The target is a VOC family protein from Pseudomonas: MIGYVMLGVDDLSKAREFYDPLLAKLGAIPGDWSSERSTFYVSQPGKPMFAITKPYDGEPASAGNGTMVALPCASPALVDDIYAWVLANGASDEGAPGERGGEGSGFYGCYFRDALGNKLCVFNYAA

The starting design is a 65-residue minibinder: SDEEFFRRFADYIQDQSLSTSVAALRNLLAAFSPEMAERAKEVISEAADDKEEFKEALEKVIEEQ

Predicted structure:
């Protein structure tokens, strides 16, 4: 359904210091669509890509109010590890790891913002 | 192909910090079927030939399974 999502950043090199390790921990690495303006993180064939980019119009990037990208990972322990890492590496806290959606939901996630204020969720979903 | 991705993944993460490499390997291997995870281990091991710290990270993650 989703092909890729794209978040604005002001300094691509600086943003990659945060996103390269974060996306690697989530199983994604910079791929062939990447350019001097954008980094596209790819995983297995057929999976959506995650991208960061300098805005096309050349103006300062801003976070979209009410937007969020949720990134799946393989276990609750990895959610905990990633949460600790992002807070140690410049993210703002938006919600510690925990169950969401009530009993039996199987959703375990954390929430944070990057330095620009882009909101992200990292989660595990137990079927 | 999945094998091409596993090689690129290994090449990329072997230059990351040990903690990033360990987390990346844990997530990748846990996300696959047992059969595909075994194939990923083989391909990643071949690609990681030159990097002692990365091979240690790979062995650590494999031991946890």
């Amino acid at each position: 359904m989703i092909g890729y999502v794209m978040l604005g950043v002001d300094d691509l090199s600086k943003a990659r210091e945060f996103y390269d390790p974060l996306l690697a921990k989530l199983g994604a690495i910079p791929g062939d669509w990447s350019s001097e303006r954008s980094t596209f993180y790819v995983s297995q064939p057929g999976k959506p890509m995650f991208a960061i980019t300098k805005p096309y119009d050349g103006e300062p990037a801003s976070a979209g109010n009410g937007t969020m990208v949720a990134l799946p990972c393989a276990s609750p322990a990895l959610v905990d590890d990633i949460y600790a890492w992002v807070l140690a590496n410049g993210a703002s806290d938006e919600g510690a790891p925990g169950e969401r959606g009530g009993e039996g939901s199987g959703f375990y996630g954390c929430y944070f913002r990057d330095a620009l204020g882009n909101k992200l969720c990292v989660f595990n979903y137990a079927a | 192909s999945d094998e091409e991705f596993f090689r690129r993944f290994a090449d990329y993460i072997q230059d990351q910090s040990l903690s990033t490499s360990v987390a990346a390997l844990r997530n990748l291997l846990a996300a696959f079927s047992p059969e595909m995870a075994e194939r990923a281990k083989e391909v990643i091991s071949e690609a990681a030939d030159d990097k002692e710290e990365f091979k240690e990270a790979l062995e650590k993650v494999i031991e946890e399974q």

The site runs from a target helix bearing Asp20, Pro21 and Lys25 into a loop bearing Ile29, Pro30 and Asp32. Two further patches, Val42 to Pro45 and Pro72 to Ala74 with Leu78, complete it. The binder approaches mainly with its first two helices. All structures and binding effects here are computed, and none is measured. Each candidate is built on, and compared with, the best design so far, called the incumbent.

## Candidate 1

The model says p.Phe9His/p.Ile13Met greatly weakens the interface, leaving no reliable binding geometry. In the incumbent, helix 1 rests Phe9 on target Gly27 and Ile29, while Ile13 only grazes target Ala24. Polar histidine probably suits that nonpolar surface less well, though methionine may share the blame.

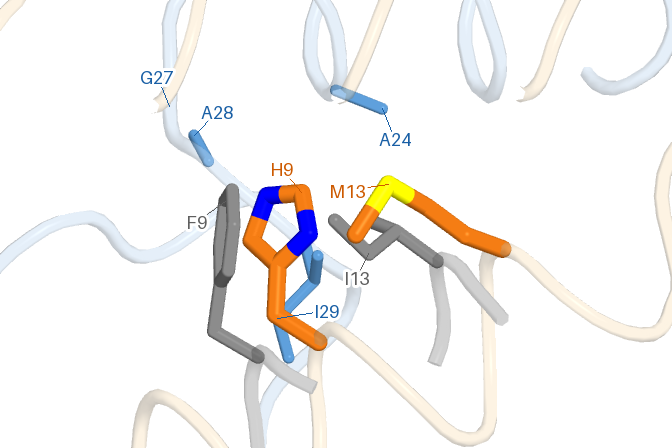
p.Phe9His/p.Ile13Met near target Ala24, Gly27 and Ile29, with old side chains gray, new ones orange and target residues blue. Throughout, dashed lines are the polar contacts of just the one model drawn; some don't hold up in repeat predictions, and the text doesn't count them.

## Candidate 2

Here p.Ala30Met/p.Phe32Leu lowers predicted binding, and the pose becomes uncertain. Binder Ala30, in helix 2, brushes target Ala74, and Phe32, in the following loop, lies against target Gln44. Leucine gives up a flat aromatic face and methionine adds bulk; either could matter.

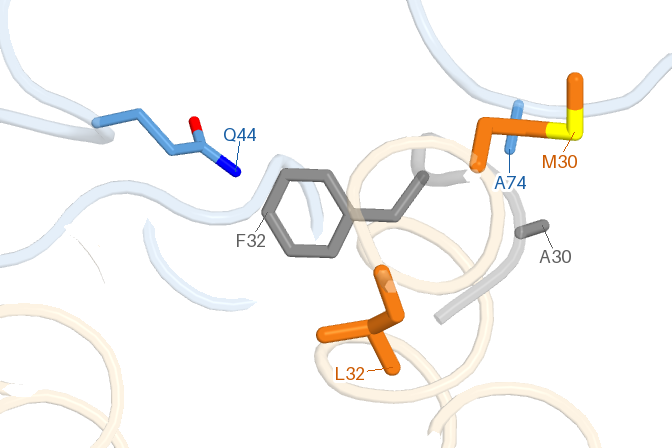
p.Ala30Met/p.Phe32Leu near target Gln44 and Ala74.

## Candidate 3

Within the binder, p.Ala23Pro/p.Arg26Phe/p.Asn27Met/p.Ala31Pro sharply decreases predicted affinity, with no dependable placement. All four positions lie in helix 2. Ala23 normally meets target Lys25, Arg26 meets Leu78, and Ala31 skims Ala74. Asn27 hydrogen-bonds to the target backbone at Leu26 and Ala74, which methionine's side chain cannot do. The prolines may also distort the helix.

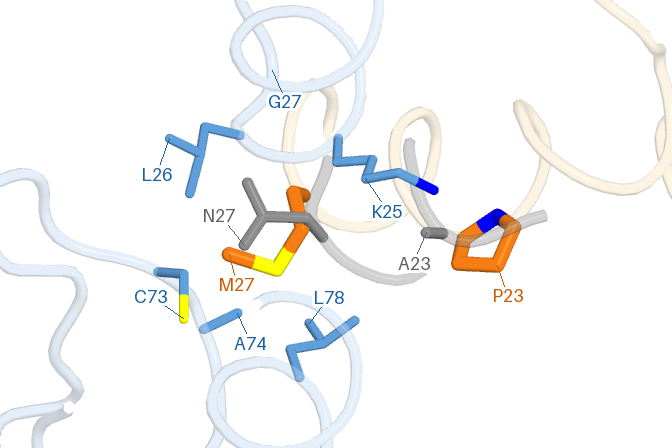
p.Asn27Met and p.Ala23Pro overlaid on the incumbent's pose, near target Lys25, Leu26 and Ala74.

## Candidate 4

In brief, the prediction for p.Ala24Gly is much worse, and the binder no longer docks convincingly. Binder Ala24, in helix 2, makes only glancing contact with the target's Ala24 and Lys25, so the contacts do not explain a loss this large. Glycine can loosen a helix, but its cost may depend on the surrounding sequence.

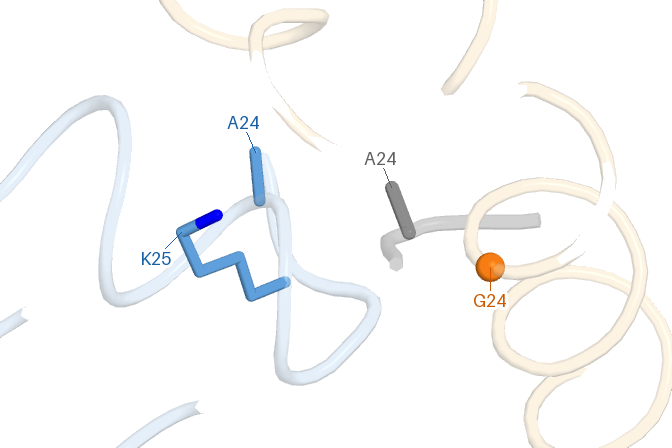
p.Ala24Gly overlaid on the incumbent's pose, near target Ala24 and Lys25.

## Candidate 5

With p.Tyr12Pro/p.Ile13Val/p.Thr20Asn/p.Phe32Tyr in place, the binder is predicted to fall far short of the incumbent, and its position is unresolved. Binder Tyr12 covers target Ile29 and Pro30 and hydrogen-bonds to Asp20, while binder Thr20 sits against target Pro21. Proline removes the aromatic ring and may kink helix 1, but the other changes cannot be judged separately.

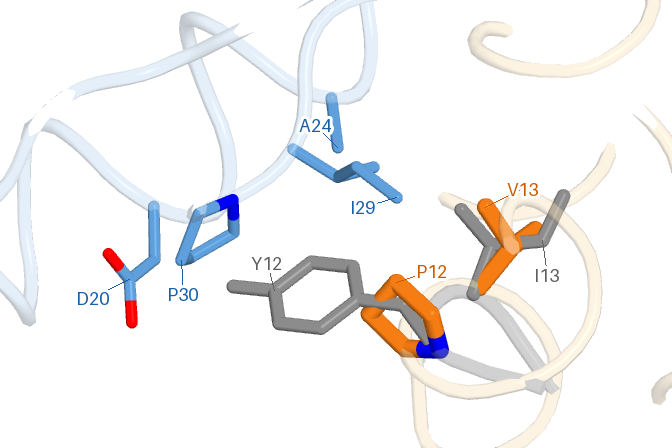
p.Tyr12Pro and p.Ile13Val overlaid on the incumbent's pose, near target Asp20, Ile29 and Pro30.

## Candidate 6

The model says p.Ser1Tyr/p.Phe5Lys/p.Arg8Glu/p.Ala24Val severely weakens the interface, yielding no trustworthy pose. Binder Phe5 leans on target Ile29 and Ser43, and Arg8 forms a salt bridge with target Asp32. Lysine brings charge to a packing position, and glutamate would face a like charge. Both seem likelier causes than the changes at lightly engaged Ser1 and Ala24.

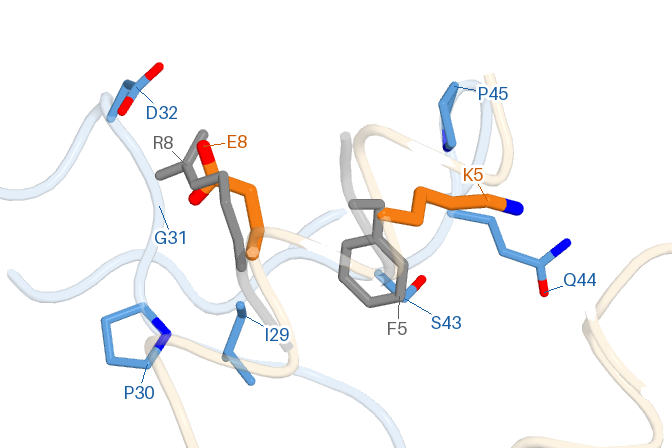
p.Phe5Lys and p.Arg8Glu overlaid on the incumbent's pose, near target Ile29, Asp32 and Ser43.

## Candidate 7

Here p.Phe32Trp raises predicted binding. The binder's loop residue keeps its contact with target Gln44 and now reaches Pro45, plausibly because the broader indole covers more surface. Elsewhere, binder Phe5 gains target Val42 and Pro45, and Asn27 now hydrogen-bonds to the backbone of target Lys25. As the only change, tryptophan earns the credit and enters the incumbent.

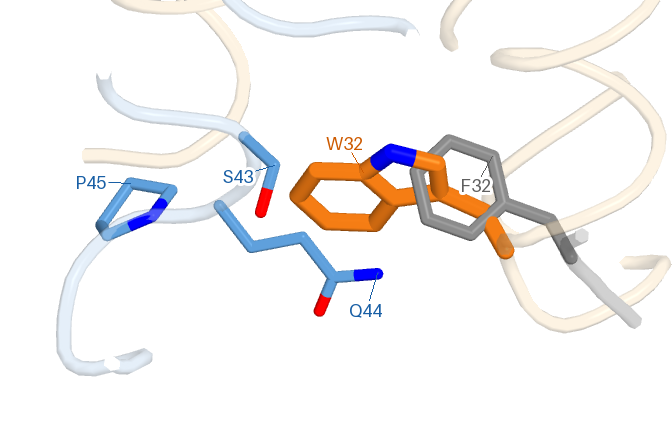
p.Phe32Trp beside target Ser43, Gln44 and Pro45.

## Candidate 8

The p.Gln16Lys/p.Asn27Lys pair greatly decreases the binder's computed affinity, and no clear pose emerges. Binder Gln16, between the first two helices, scarcely reaches target Pro21. Asn27, however, nestles against target Lys25, Leu26 and Leu78. A long, charged lysine there probably cannot reproduce the short amide's backbone hydrogen bond.

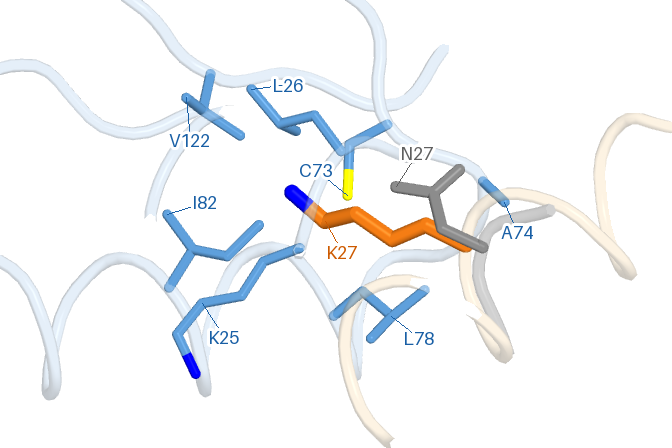
p.Asn27Lys overlaid on the incumbent's pose, near target Lys25, Leu26 and Leu78.

## Candidate 9

Summed up, p.Arg8Tyr/p.Tyr12Val/p.Arg26Met/p.Asn27Asp is predicted to be far worse, with the docking left in doubt. The binder gives up the charge that pairs with target Asp32 and the ring over target Ile29 and Pro30, and alters its contact with Leu78. Aspartate keeps asparagine's size but cannot donate a side-chain hydrogen bond. Several losses may add together.

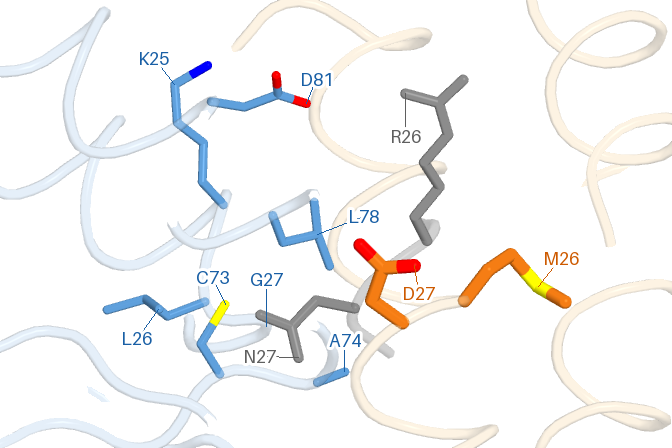
p.Asn27Asp and p.Arg26Met overlaid on the incumbent's pose, near target Lys25, Leu26 and Leu78.

## Candidate 10

With p.Ser1Phe/p.Ala23Arg/p.Arg26Tyr/p.Trp32Gln in place, the binder underperforms the incumbent by a wide predicted margin. Its pose shifts, and positions 23, 26 and 32 lose steady contact with target Lys25, Leu78 and Gln44 with Pro45, respectively. Binder Phe5 leaves target Val42, Ser43 and Pro45, and Glu4 approaches the like-charged target Asp32. New contacts from binder Phe1 to target Gly27 and from Arg8 to Ile29 evidently do not compensate.

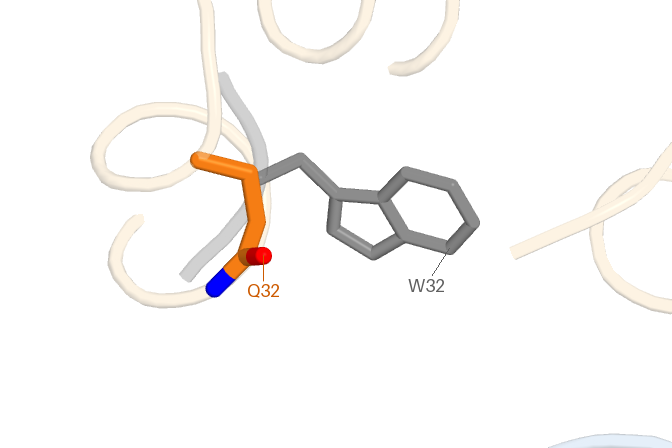
p.Trp32Gln with the old binder overlaid on the new pose, where no target residue is close enough to draw.

## Candidate 11

The model says p.Asn27Lys/p.Trp32Asn weakens the interface drastically and cannot place the binder with confidence. The binder loses both the amide that bonds to the backbone of target Lys25 and the indole against Gln44 and Pro45. Lys27 has now appeared in two poor candidates, though never alone.

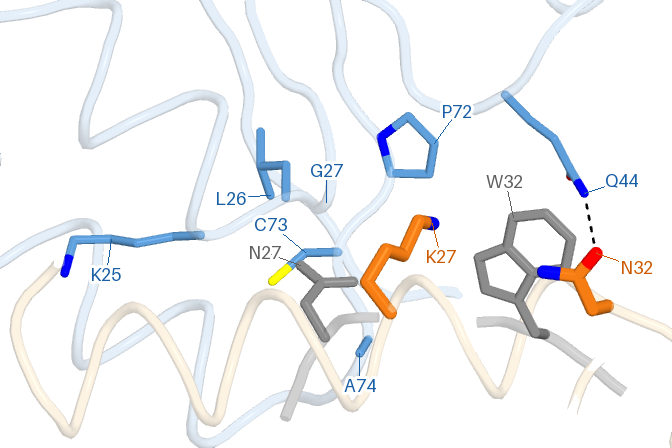
p.Asn27Lys/p.Trp32Asn near target Lys25, Leu26 and Gln44.

## Candidate 12

Here p.Tyr12Phe/p.Ala24Gly raises predicted binding, and both changes are carried forward. Binder Phe12 gives up the hydrogen bond to target Asp20 but packs against it, along with Ile29 and Pro30, so the hydroxyl appears dispensable. Gly24 lightly touches target Ala24, Lys25 and now Gly27. Binder Thr20 gains packing on target Ala24 and a hydrogen bond to Lys25, and the Ala31 backbone bonds to target Gln44, while Asn27 leaves Leu78.

The same glycine fared very poorly alone in the starting design. Alongside Phe12 and Trp32 it may let helix 2 settle differently, but neither new change can claim the gain by itself.

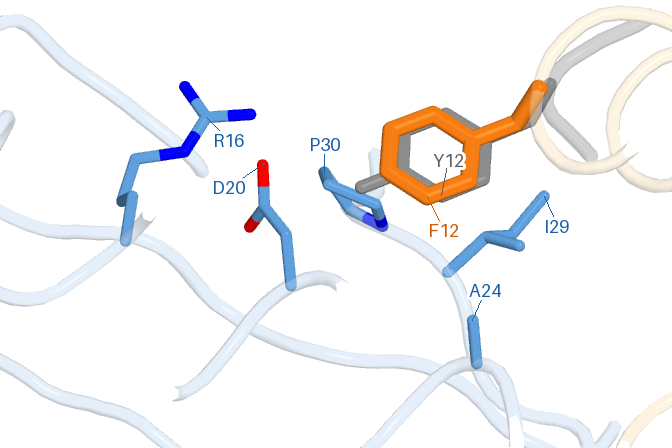
p.Tyr12Phe beside target Asp20, Ile29 and Pro30.

## Candidate 13

Within the binder, p.Glu4Arg/p.Gln14Ser/p.Ala31Met/p.Glu56Ala increases predicted affinity, and all four changes join the incumbent. Glu4 had no steady target contact, whereas Arg4 joins Arg8 in pairing with target Asp32. Met31 trades the backbone bond to target Gln44 for packing on Pro72 and Ala74, while binder Thr20 loses target Ala24. Positions 14 and 56 stay clear of the target. The added charge pairing and nonpolar reach are the likely contributors, in unknown shares.

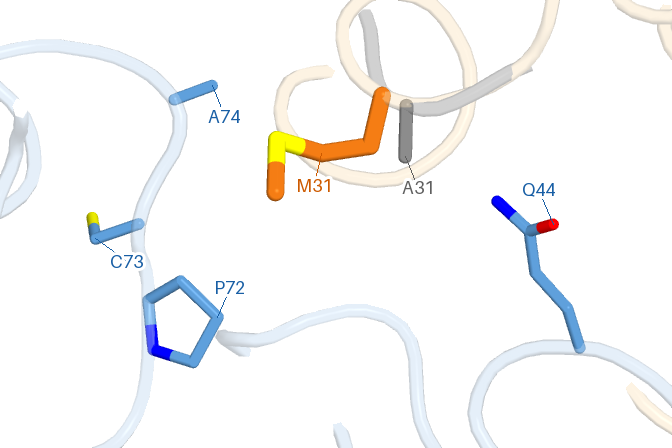
p.Ala31Met near target Gln44, Pro72 and Ala74.

## Candidate 14

The short verdict on p.Gln16Asp/p.Arg26Met is much worse predicted binding, without a credible pose. Binder Gln16 lies at the fringe of target Asp20 and Pro21, where aspartate could be repelled. Methionine could in principle replace Arg26 against target Leu78, so packing alone offers no clear explanation.

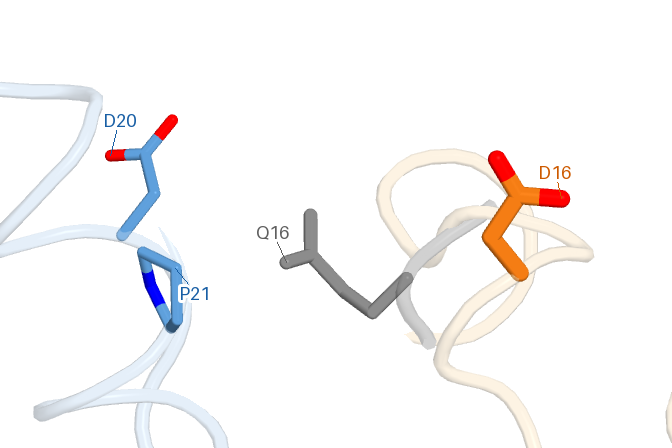
p.Gln16Asp overlaid on the incumbent's pose, near target Asp20 and Pro21.

## Candidate 15

With p.Phe9Thr/p.Phe12Asn/p.Arg26Met/p.Met31Gly in place, the binder is expected to trail the incumbent badly, and its placement is unreliable. Small polar residues replace both binder rings over the target's Gly27 to Pro30 stretch, and glycine removes the side chain on target Pro72 and Ala74. Lost nonpolar coverage is a plausible cause, with the role of Met26 unresolved.

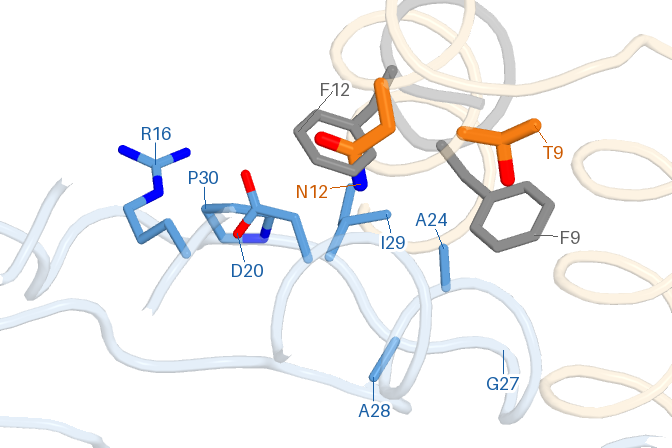
p.Phe12Asn and p.Phe9Thr overlaid on the incumbent's pose, near target Gly27, Ile29 and Pro30.

## Candidate 16

The model says p.Asp2Glu/p.Phe5Tyr/p.Gln16Glu/p.Ser19Asn greatly weakens the interface, leaving the binding mode uncertain. Binder Phe5 sits among target Ile29, Val42, Ser43 and Pro45, where a hydroxyl may fit poorly. The other three positions make only faint contacts, although Glu16 again puts an acid near target Asp20. No single cause is isolated.

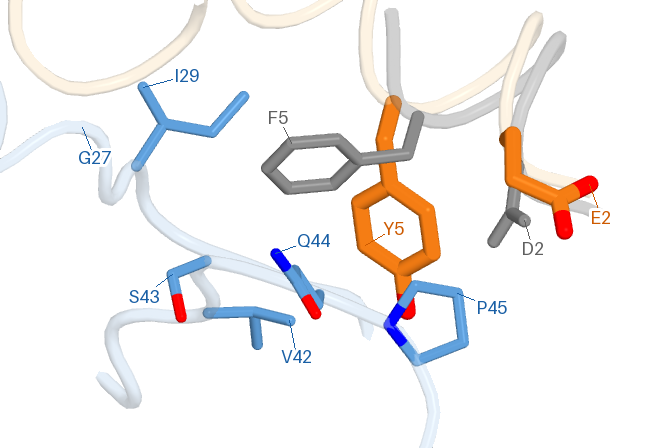
p.Phe5Tyr and p.Asp2Glu near target Ile29, Val42, Ser43 and Pro45.

## What the target asks for

The best design overall is candidate 13: SDERFFRRFADFISDQSLSTSVAGLRNLLAMWSPEMAERAKEVISEAADDKEEFKAALEKVIEEQ

It carries p.Glu4Arg/p.Tyr12Phe/p.Gln14Ser/p.Ala24Gly/p.Ala31Met/p.Phe32Trp/p.Glu56Ala. Its predicted binding is far better than the starting design's, and its interface is modelled with confidence.

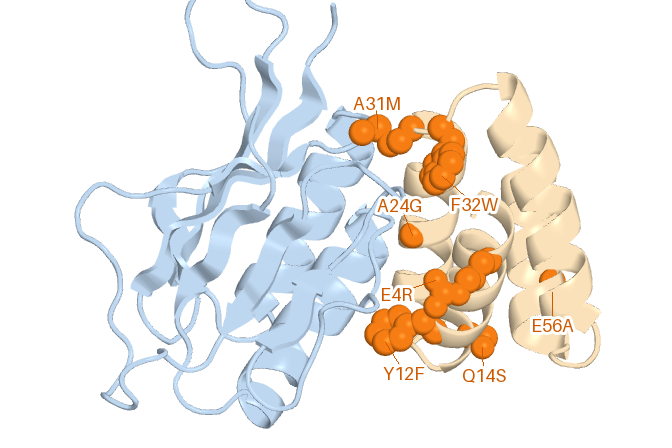
The final complex, with the target pale blue, the binder pale orange and side chains that differ from the start as orange spheres.

On helix 1, the predictions favor phenylalanines at binder positions 5, 9 and 12 around target Ile29, and arginines at 4 and 8 facing target Asp32. On helix 2, they favor Thr20 and a small Ala23 against target Lys25, Arg26 on target Leu78, and Asn27 bonding to the target backbone at Lys25 and Ala74. Beyond these, Met31 supplies nonpolar reach to target Pro72 and Ala74, and Trp32 a broad ring against target Gln44 and Pro45. Only the tryptophan's benefit is shown in isolation, and Gly24 depends on context.

The predictions argue against prolines in the contact helices, small or polar replacements for the aromatic residues, acids facing target Asp20 or Asp32, and replacing binder Arg26 or Asn27. These cautions come from combined changes, so each is an inference.